Our target is profilin, with this sequence: MSWQSYVDNLMADGSCQDSAIVGYTDAKYVWAAHAGGTFSNITPQEIDVLIGKDRTSFFTNGMALGSKKCSVIRDSLHNEGDWTMDIRTKSQGGEPTYNITVGKAGKALVLVMGKEGVHGGQLNKKAFTMAEYLRKSGS

We start from this 67-residue minibinder: DRLAGSPLTRRELRRLYRAFIADARRHGIDQLSGPVFASFIASRTGLPLAALRRPARRFLREVAREQ

Backbone model:
């Protein structure tokens, strides 16, 4: 299955407004993303923050994904058995906030962003399940 | 020669494009689009992604015409 097919699969049930597969090792860039979404703009520096050893500063300072400012809600990205991180966009100009989950596989990160009102638990399961599948497949 | 508004010359973009194709094959990346190519360039060069999207898209259009 191609990387774009994984993105399309993540989008298929209508719960997500955006999704992406992003490399975090030697191919540290966006491999596939929903067209026109925020995640297609993720930078290598933003990937470094996501996967970095510093797991505390972003709770205070926030982070950006595709230049969209976000708050970190829960981090277990480097925790064996979980490998997920829950994030929420910050409102700028009165827009809604959206939940995001990052799931870590062996070479790639799975990112999903929910539509307005989609709960973080639903997104966490979606990202976890896809990342687990990729890990078992050698990615 | 440097493309208009681009931080990279055509020769540099061609070199990066060859590297991108090799890297994409290694990692099973099938979407060889402007955004993915720009993301790859940002990773390899450290240049701001925002400055790379137009040059990457324009270069890919030129490559497509040559084929």
């Amino acid at each position: 299955m191609s990387w774009q097919s994984y993105v399309d699969n993540l989008m298929a049930d209508g719960s997500c407004q955006d999704s992406a597969i992003v490399g975090y090792t030697d191919a540290k860039y966006v491999w596939a993303a929903h067209a026109g979404g925020t995640f297609s703009n993720i930078t290598p520096q933003e990937i470094d923050v996501l996967i970095g050893k510093d797991r505390t500063s972003f709770f205070t300072n926030g982070m950006a994904l595709g230049s969209k400012k976000c708050s970190v809600i829960r981090d277990s990205l480097h925790n064996e058995g979980d490998w997920t991180m829950d994030i929420r966009t910050k409102s700028q100009g009165g827009e809604p906030t959206y939940n995001i989950t990052v799931g870590k596989a062996g070479k790639a990160l799975v990112l999903v962003m929910g539509k307005e009102g989609v709960h973080g638990g639903q997104l966490n399961k979606k990202a976890f399940t896809m990342a687990e599948y990729l890990r078992k497949s050698g990615s | 020669d440097r493309l208009a508004g681009s931080p990279l010359t055509r020769r540099e973009l061609r070199r990066l494009y060859r590297a991108f194709i090799a890297d994409a094959r290694r990692h099973g990346i099938d979407q060889l689009s402007g955004p993915v190519f720009a993301s790859f360039i940002a990773s390899r060069t450290g240049l701001p992604l925002a400055a790379l999207r137009r040059p990457a898209r324009r270069f890919l259009r030129e490559v497509a015409r040559e084929q």

Every structure and binding outcome I describe comes from computation rather than experiment.

## Step 1: Gln31→Arg

We begin in a binder loop, where the Gln31→Arg variant looks like a better predicted binder than the starting design. Glutamine rests against the target's Gln4, and so does arginine. Its greater length or positive charge may help, but the contacts don't tell us why. We keep Arg31, and this design becomes the current lead.

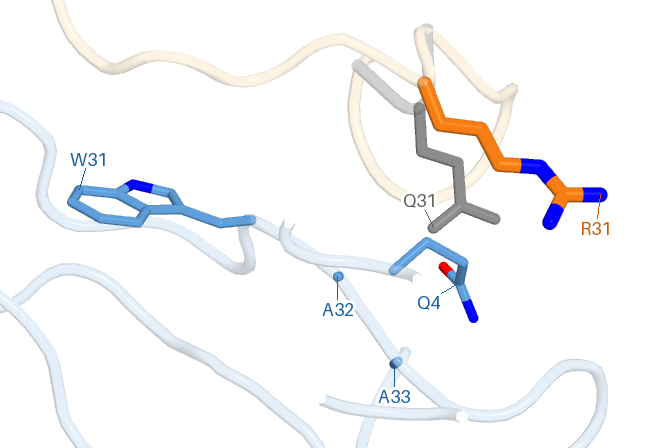
Gln31→Arg, with the old side chain in gray, the new one in orange, and the target's Gln4, Trp31, Ala32 and Ala33 in blue. Only one of the repeated predictions is pictured each time, with dashes for its possible hydrogen bonds; a bond that most other predictions lack is treated as absent in the text.

## Step 2: Asp30→Glu

Next door in the loop, the Asp30→Glu variant is predicted to bind less tightly than the current lead. Aspartate hydrogen-bonds to the target's Ser2, whereas glutamate hardly meets it. The charge is unchanged, so the extra methylene probably carries the carboxylate out of position. Asp30 stays.

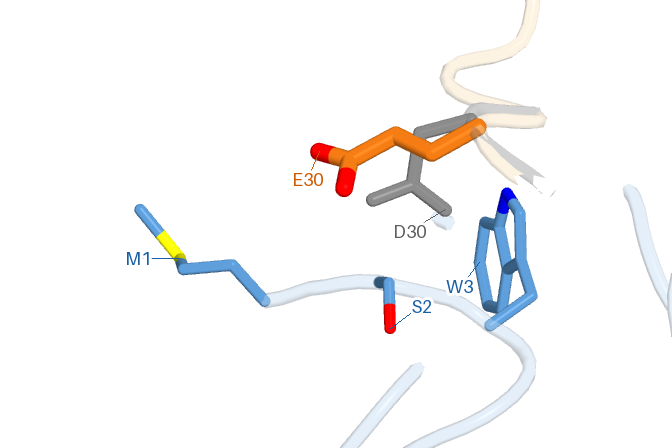
Asp30→Glu beside the target's Met1, Ser2 and Trp3.

## Step 3: His27→Lys

If I had to sum up the prediction for His27→Lys, in the binder's first helix, in a word, it'd be neutral. The backbone hydrogen bond to the target's Trp3 survives, as does packing against its Trp31. Lysine gives up the target's Ala27 and forms a salt bridge with its Asp26, but the binder's Asp23 now sits near that same negative charge, and packing shifts along the second helix. These gains and costs may cancel. We keep histidine.

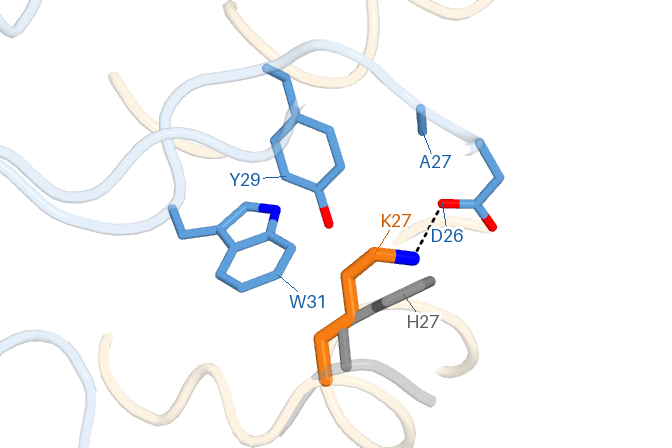
His27→Lys with the target's Asp26, Ala27, Tyr29 and Trp31.

## Step 4: Asp30→Gln

Back in the loop, the Asp30→Gln variant looks, in the model, like a far worse binder than the current lead. The hydrogen bond to the target's Ser2 disappears, and a new contact between the binder's Val36 and the target's Tyr29 doesn't make up for it. Glutamine has glutamate's length without its charge, so the larger setback suggests that charge matters too.

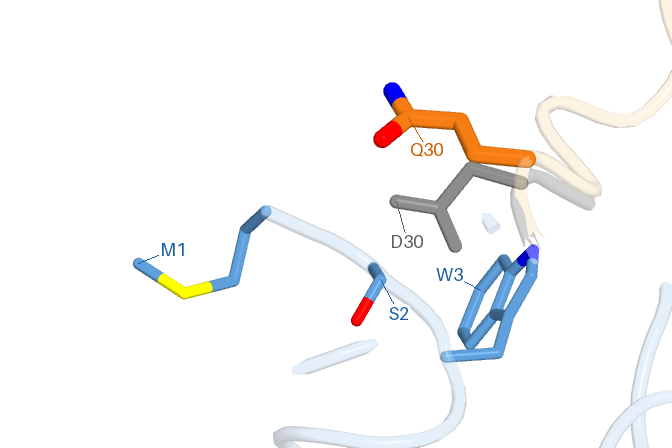
Asp30→Gln near the target's Met1, Ser2 and Trp3.

## Step 5: Asp30→Leu

The Asp30→Leu variant is expected to bind much less tightly than the current lead. Leucine branches much as aspartate does, but its side chain cannot hydrogen-bond, and it only grazes the target's Ser2. A similar shape without the polar chemistry is apparently not enough.

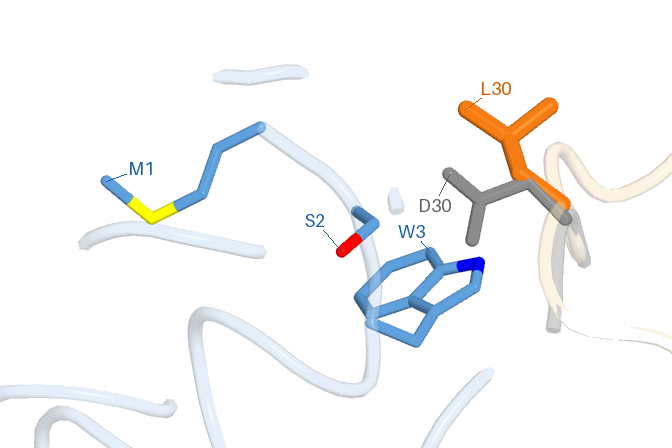
Asp30→Leu alongside the target's Met1, Ser2 and Trp3.

## Step 6: Arg53→Tyr

For Arg53→Tyr, in the binder's third helix, I'd sum up the prediction as far worse. Arginine lies against the target's Asn41 and hydrogen-bonds to it and to the backbone of the target's Ser40. Tyrosine retains only the bond to Asn41, and the binder's Ser39 also loses its packing against the target's Val30. A rigid ring seems a poor replacement for a flexible side chain with several hydrogen-bond donors.

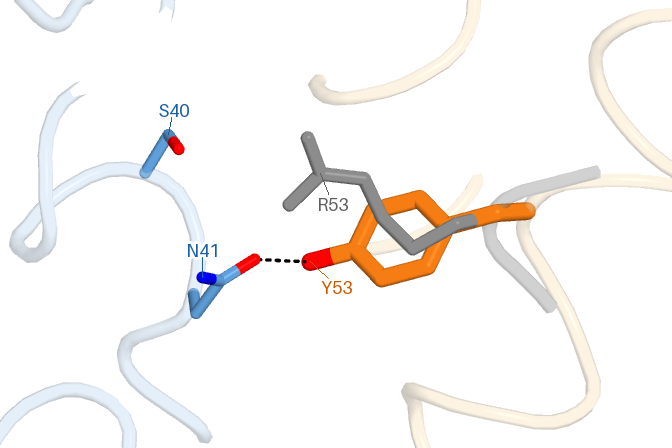
Arg53→Tyr with the target's Ser40 and Asn41.

## Step 7: Leu49→Pro

In the same helix, the Leu49→Pro variant looks like a worse predicted binder than the current lead. Leucine spans the target's Asn41 and Thr43, while proline reaches only Thr43. The binder's Arg53 gains a hydrogen bond to the target's Ser40, but the binder's Ser43 loses its bond to the backbone of the target's Lys28. Proline's shorter reach and constrained backbone may both contribute.

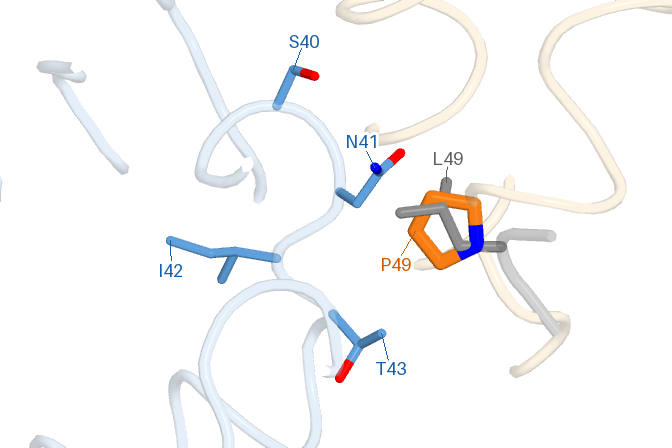
Leu49→Pro beside the target's Ser40, Asn41, Ile42 and Thr43.

## Step 8: Ile29→Phe

With Ile29→Phe in its loop, the binder is predicted to hold profilin far less tightly than the current lead does. Isoleucine nestles against the target's Tyr29 and Trp31, and phenylalanine reaches its Trp3 as well. But notice the cost elsewhere: the binder's Arg31 leaves the target's Gln4, and the binder's Ser39 lets go of the target's Val30. The binder's Asp23 also approaches the like-charged target Asp26. Despite extra packing around the target's Tyr29, the ring seems to unsettle the wider fit.

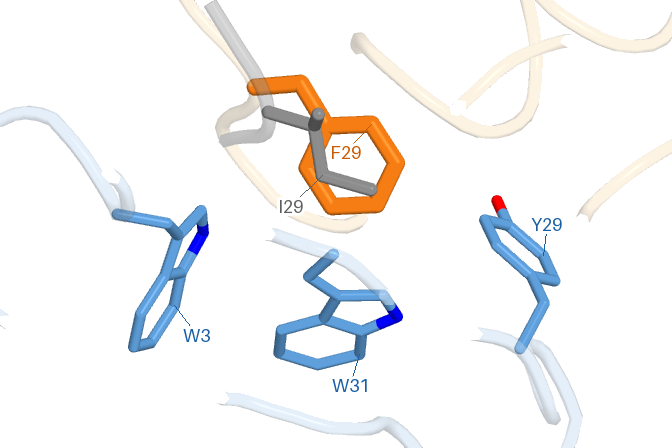
Ile29→Phe among the target's Trp3, Tyr29 and Trp31.

## Step 9: Ala24→Tyr

The computed verdict on Ala24→Tyr, in the binder's first helix, is much worse. Alanine only brushes the target's Tyr29, and with tyrosine there the binder can't be placed reliably. I suspect there is no room for a ring, though we have no trustworthy new contacts to check.

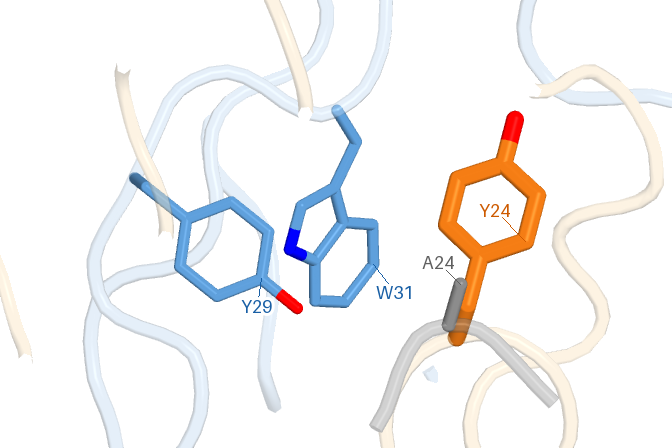
Ala24→Tyr near the target's Tyr29 and Trp31.

## Step 10: Asp30→Tyr

The loop variant Asp30→Tyr looks like a far weaker binder than the current lead in the prediction. Once more the hydrogen bond to the target's Ser2 gives way to a glancing contact. Taken with glutamate, glutamine and leucine, this suggests that the position favors a side chain that is both short and acidic.

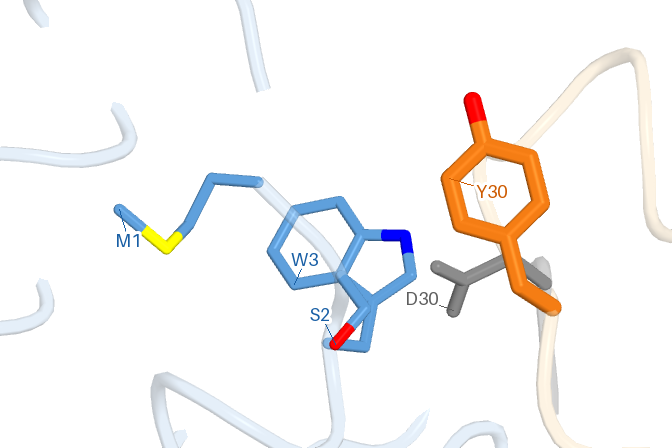
Asp30→Tyr with the target's Met1, Ser2 and Trp3.

## Step 11: Phe40→Val

Moving to the binder's second helix, the Phe40→Val variant is predicted to bind far less tightly than the current lead. Phenylalanine lies against the target's Tyr29, while the valine variant has no dependable bound arrangement. Valine is probably too short to replace that ring contact, and it is also less comfortable in a helix.

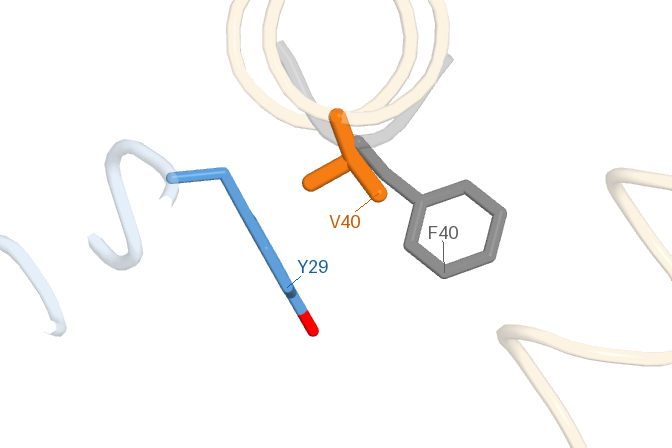
Phe40→Val, with the variant laid onto the earlier design's pose, beside the target's Tyr29.

## Step 12: Ser39→Leu

My summary of the prediction for Ser39→Leu, in that same helix, is far worse. Serine sits against the target's Val30 and hydrogen-bonds to its backbone. With leucine, the binder's placement becomes uncertain. The substitution removes a hydroxyl and adds bulk, and either could hurt so close to the target's main chain.

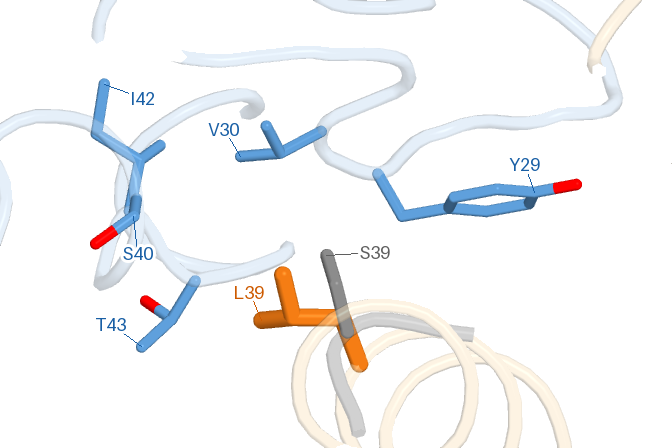
Ser39→Leu among the target's Tyr29, Val30, Ser40, Ile42 and Thr43.

## Step 13: Pro35→Val

Earlier in the second helix, the Pro35→Val variant looks like a better predicted binder than the current lead. Proline scarcely reaches the target's Ser40, whereas valine settles against it, and the binder's Val36 now meets the target's Tyr29. Removing proline's backbone constraint may let this helix seat more closely. The current lead now carries both Arg31 and Val35.

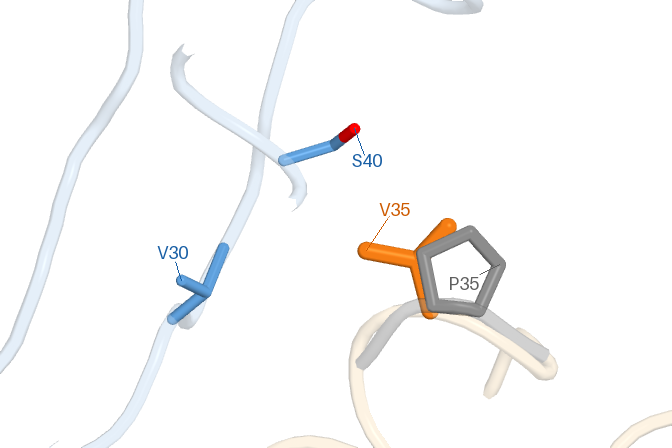
Pro35→Val with the target's Val30 and Ser40.

## Step 14: Ala24→Gly

The Ala24→Gly variant is expected to bind less tightly than this new lead. Both residues make only marginal contact with the target's Tyr29, so the contacts don't explain it. Glycine may loosen the binder's first helix. Recalling the tyrosine result, I'd infer that alanine suits this spot by being small and helix-friendly.

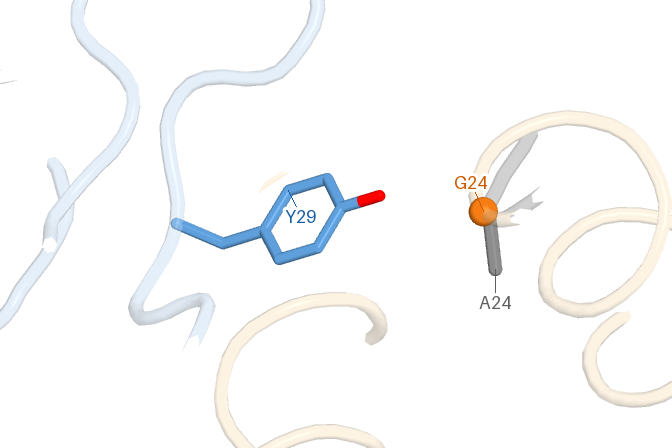
Ala24→Gly near the target's Tyr29.

## Step 15: Ile29→Met

In a word, the prediction for the loop substitution Ile29→Met is worse. In the current lead, isoleucine contacts the target's Trp3, Tyr29 and Trp31. Methionine keeps them all, and the binder's Ser43 even picks up the target's Pro44, so no lost contact accounts for the result. Compact, branched isoleucine may fit these aromatics better than a flexible chain or a large ring.

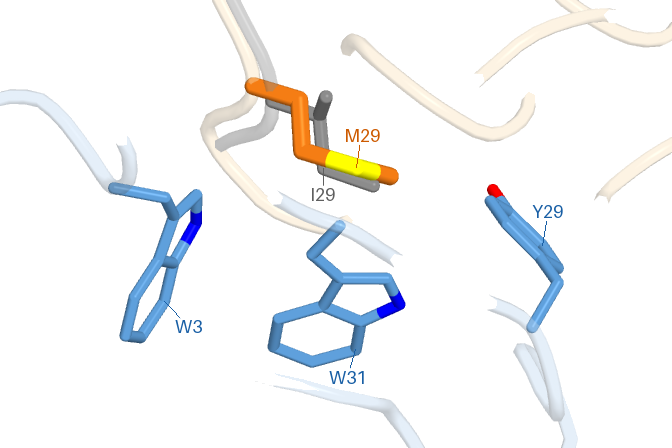
Ile29→Met among the target's Trp3, Tyr29 and Trp31.

## Step 16: Ser39→Leu with Val35

Tried with Val35 in place, the Ser39→Leu variant again looks like a far worse predicted binder than the current lead. Leucine's side chain cannot supply serine's hydrogen bond to the backbone of the target's Val30, and again no reliable complex emerges. The change a helical turn away doesn't appear to make this position more tolerant.

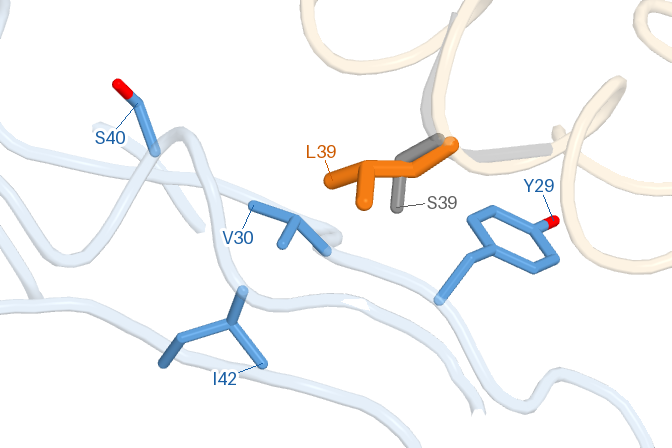
Ser39→Leu, with the variant laid onto the earlier design's pose, near the target's Tyr29, Val30, Ser40 and Ile42.

## Step 17: Ile29→Phe with Val35

Ile29→Phe also returns, and is computed to bind much less tightly than the current lead. Both side chains touch the target's Trp3, Tyr29 and Trp31, and some packing is gained elsewhere, but the binder's Gly28 loses its backbone hydrogen bond to the target's Trp3. In both backgrounds, then, making room for the ring seems to cost hydrogen bonding at another position.

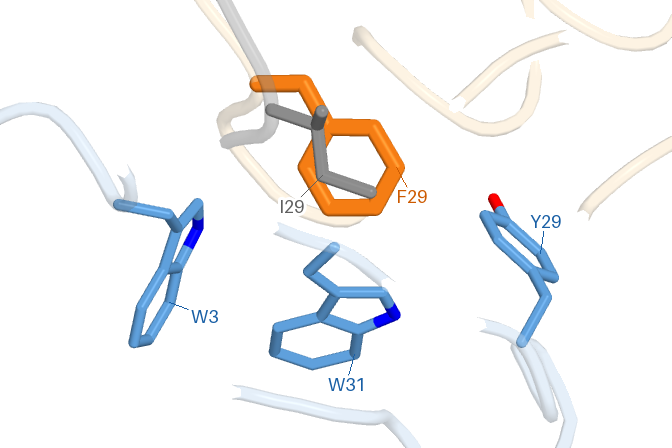
Ile29→Phe beside the target's Trp3, Tyr29 and Trp31.

## Step 18: Phe40→Trp

My word for the predicted effect of Phe40→Trp, in the second helix, is worse. Tryptophan preserves the contact with the target's Tyr29, but the binder's His27 comes away from the target's Trp31. The penalty is milder than with valine, which suggests that a ring is useful here and that an oversized one disturbs its surroundings.

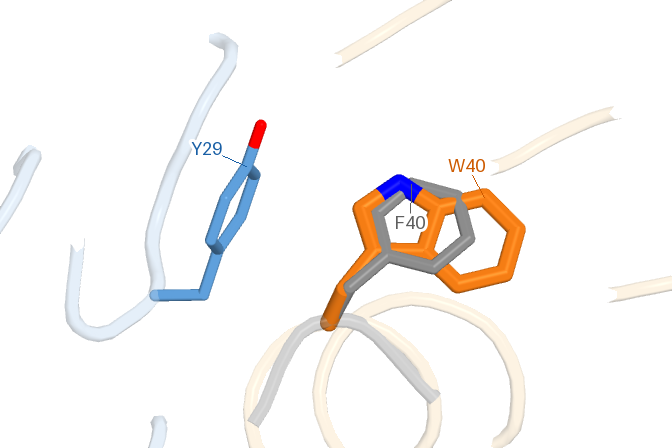
Phe40→Trp with the target's Tyr29.

## Step 19: Arg31→Glu

Back in the loop, the Arg31→Glu variant looks, in the model, like neither a better nor a worse binder than the current lead. Both side chains rest against the target's Gln4. Since reversing the charge makes so little difference, positive charge alone is unlikely to explain arginine's earlier advantage over glutamine. We keep Arg31.

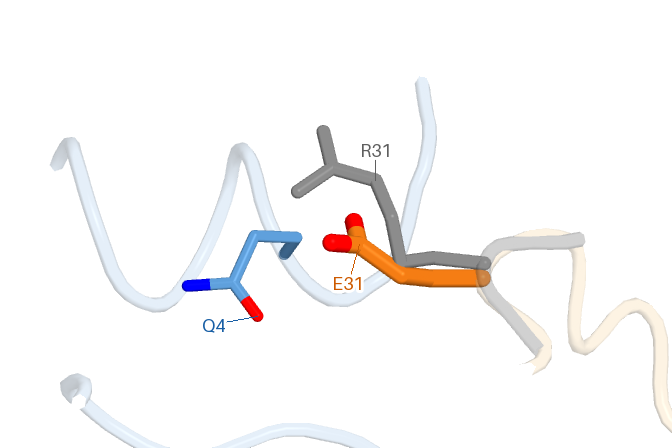
Arg31→Glu beside the target's Gln4.

## What profilin asks of a binder

The best design overall carries Gln31→Arg and Pro35→Val: DRLAGSPLTRRELRRLYRAFIADARRHGIDRLSGVVFASFIASRTGLPLAALRRPARRFLREVAREQ

It is predicted to bind far better than the starting design, and its interface is modelled with confidence.

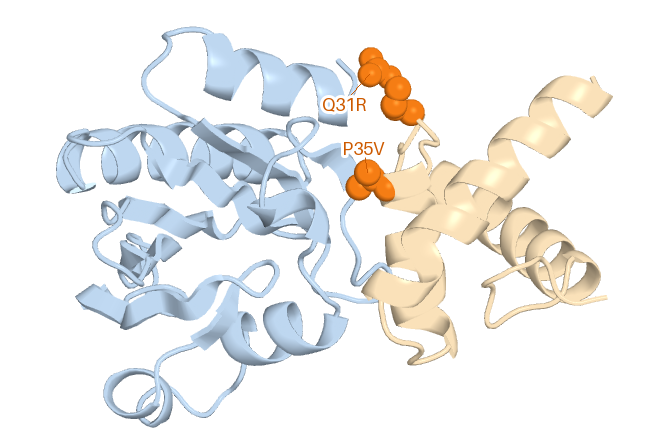
The whole final complex, with profilin in pale blue, the binder in pale orange, and the substituted side chains Arg31 and Val35 as orange spheres.

So what do the predictions favor? First, a close fit to profilin's aromatic patch of Trp3, Tyr29 and Trp31. The binder's Ile29 spans that patch and does better than methionine or phenylalanine. The binder's Phe40 and Val36 lie against the target's Tyr29, and the binder's Asp23 hydrogen-bonds to it. Binder positions 27 and 28 hold the target's Trp3 through backbone hydrogen bonds, which may be why either histidine or lysine serves at 27.

Second, they favor well-placed polar groups. The binder's small Ser39 and Ser43 bond to the target's backbone at Val30 and Lys28, respectively, while the long Arg53 reaches the target's Asn41 with the binder's Leu49 packed alongside. Aspartate beats every replacement tried at binder position 30, although its bond to the target's Ser2 isn't among the final model's contacts. At the remaining binder positions we've explored, the preferences are alanine at 24, valine over proline at 35, and either arginine or glutamate at 31.

Finally, the predictions argue against extra bulk at binder positions 24, 29 and 39, against shrinking or enlarging Phe40, and against glycine at 24, proline at 49 or tyrosine at 53. They favor added packing where it leaves the existing fit and hydrogen bonds intact.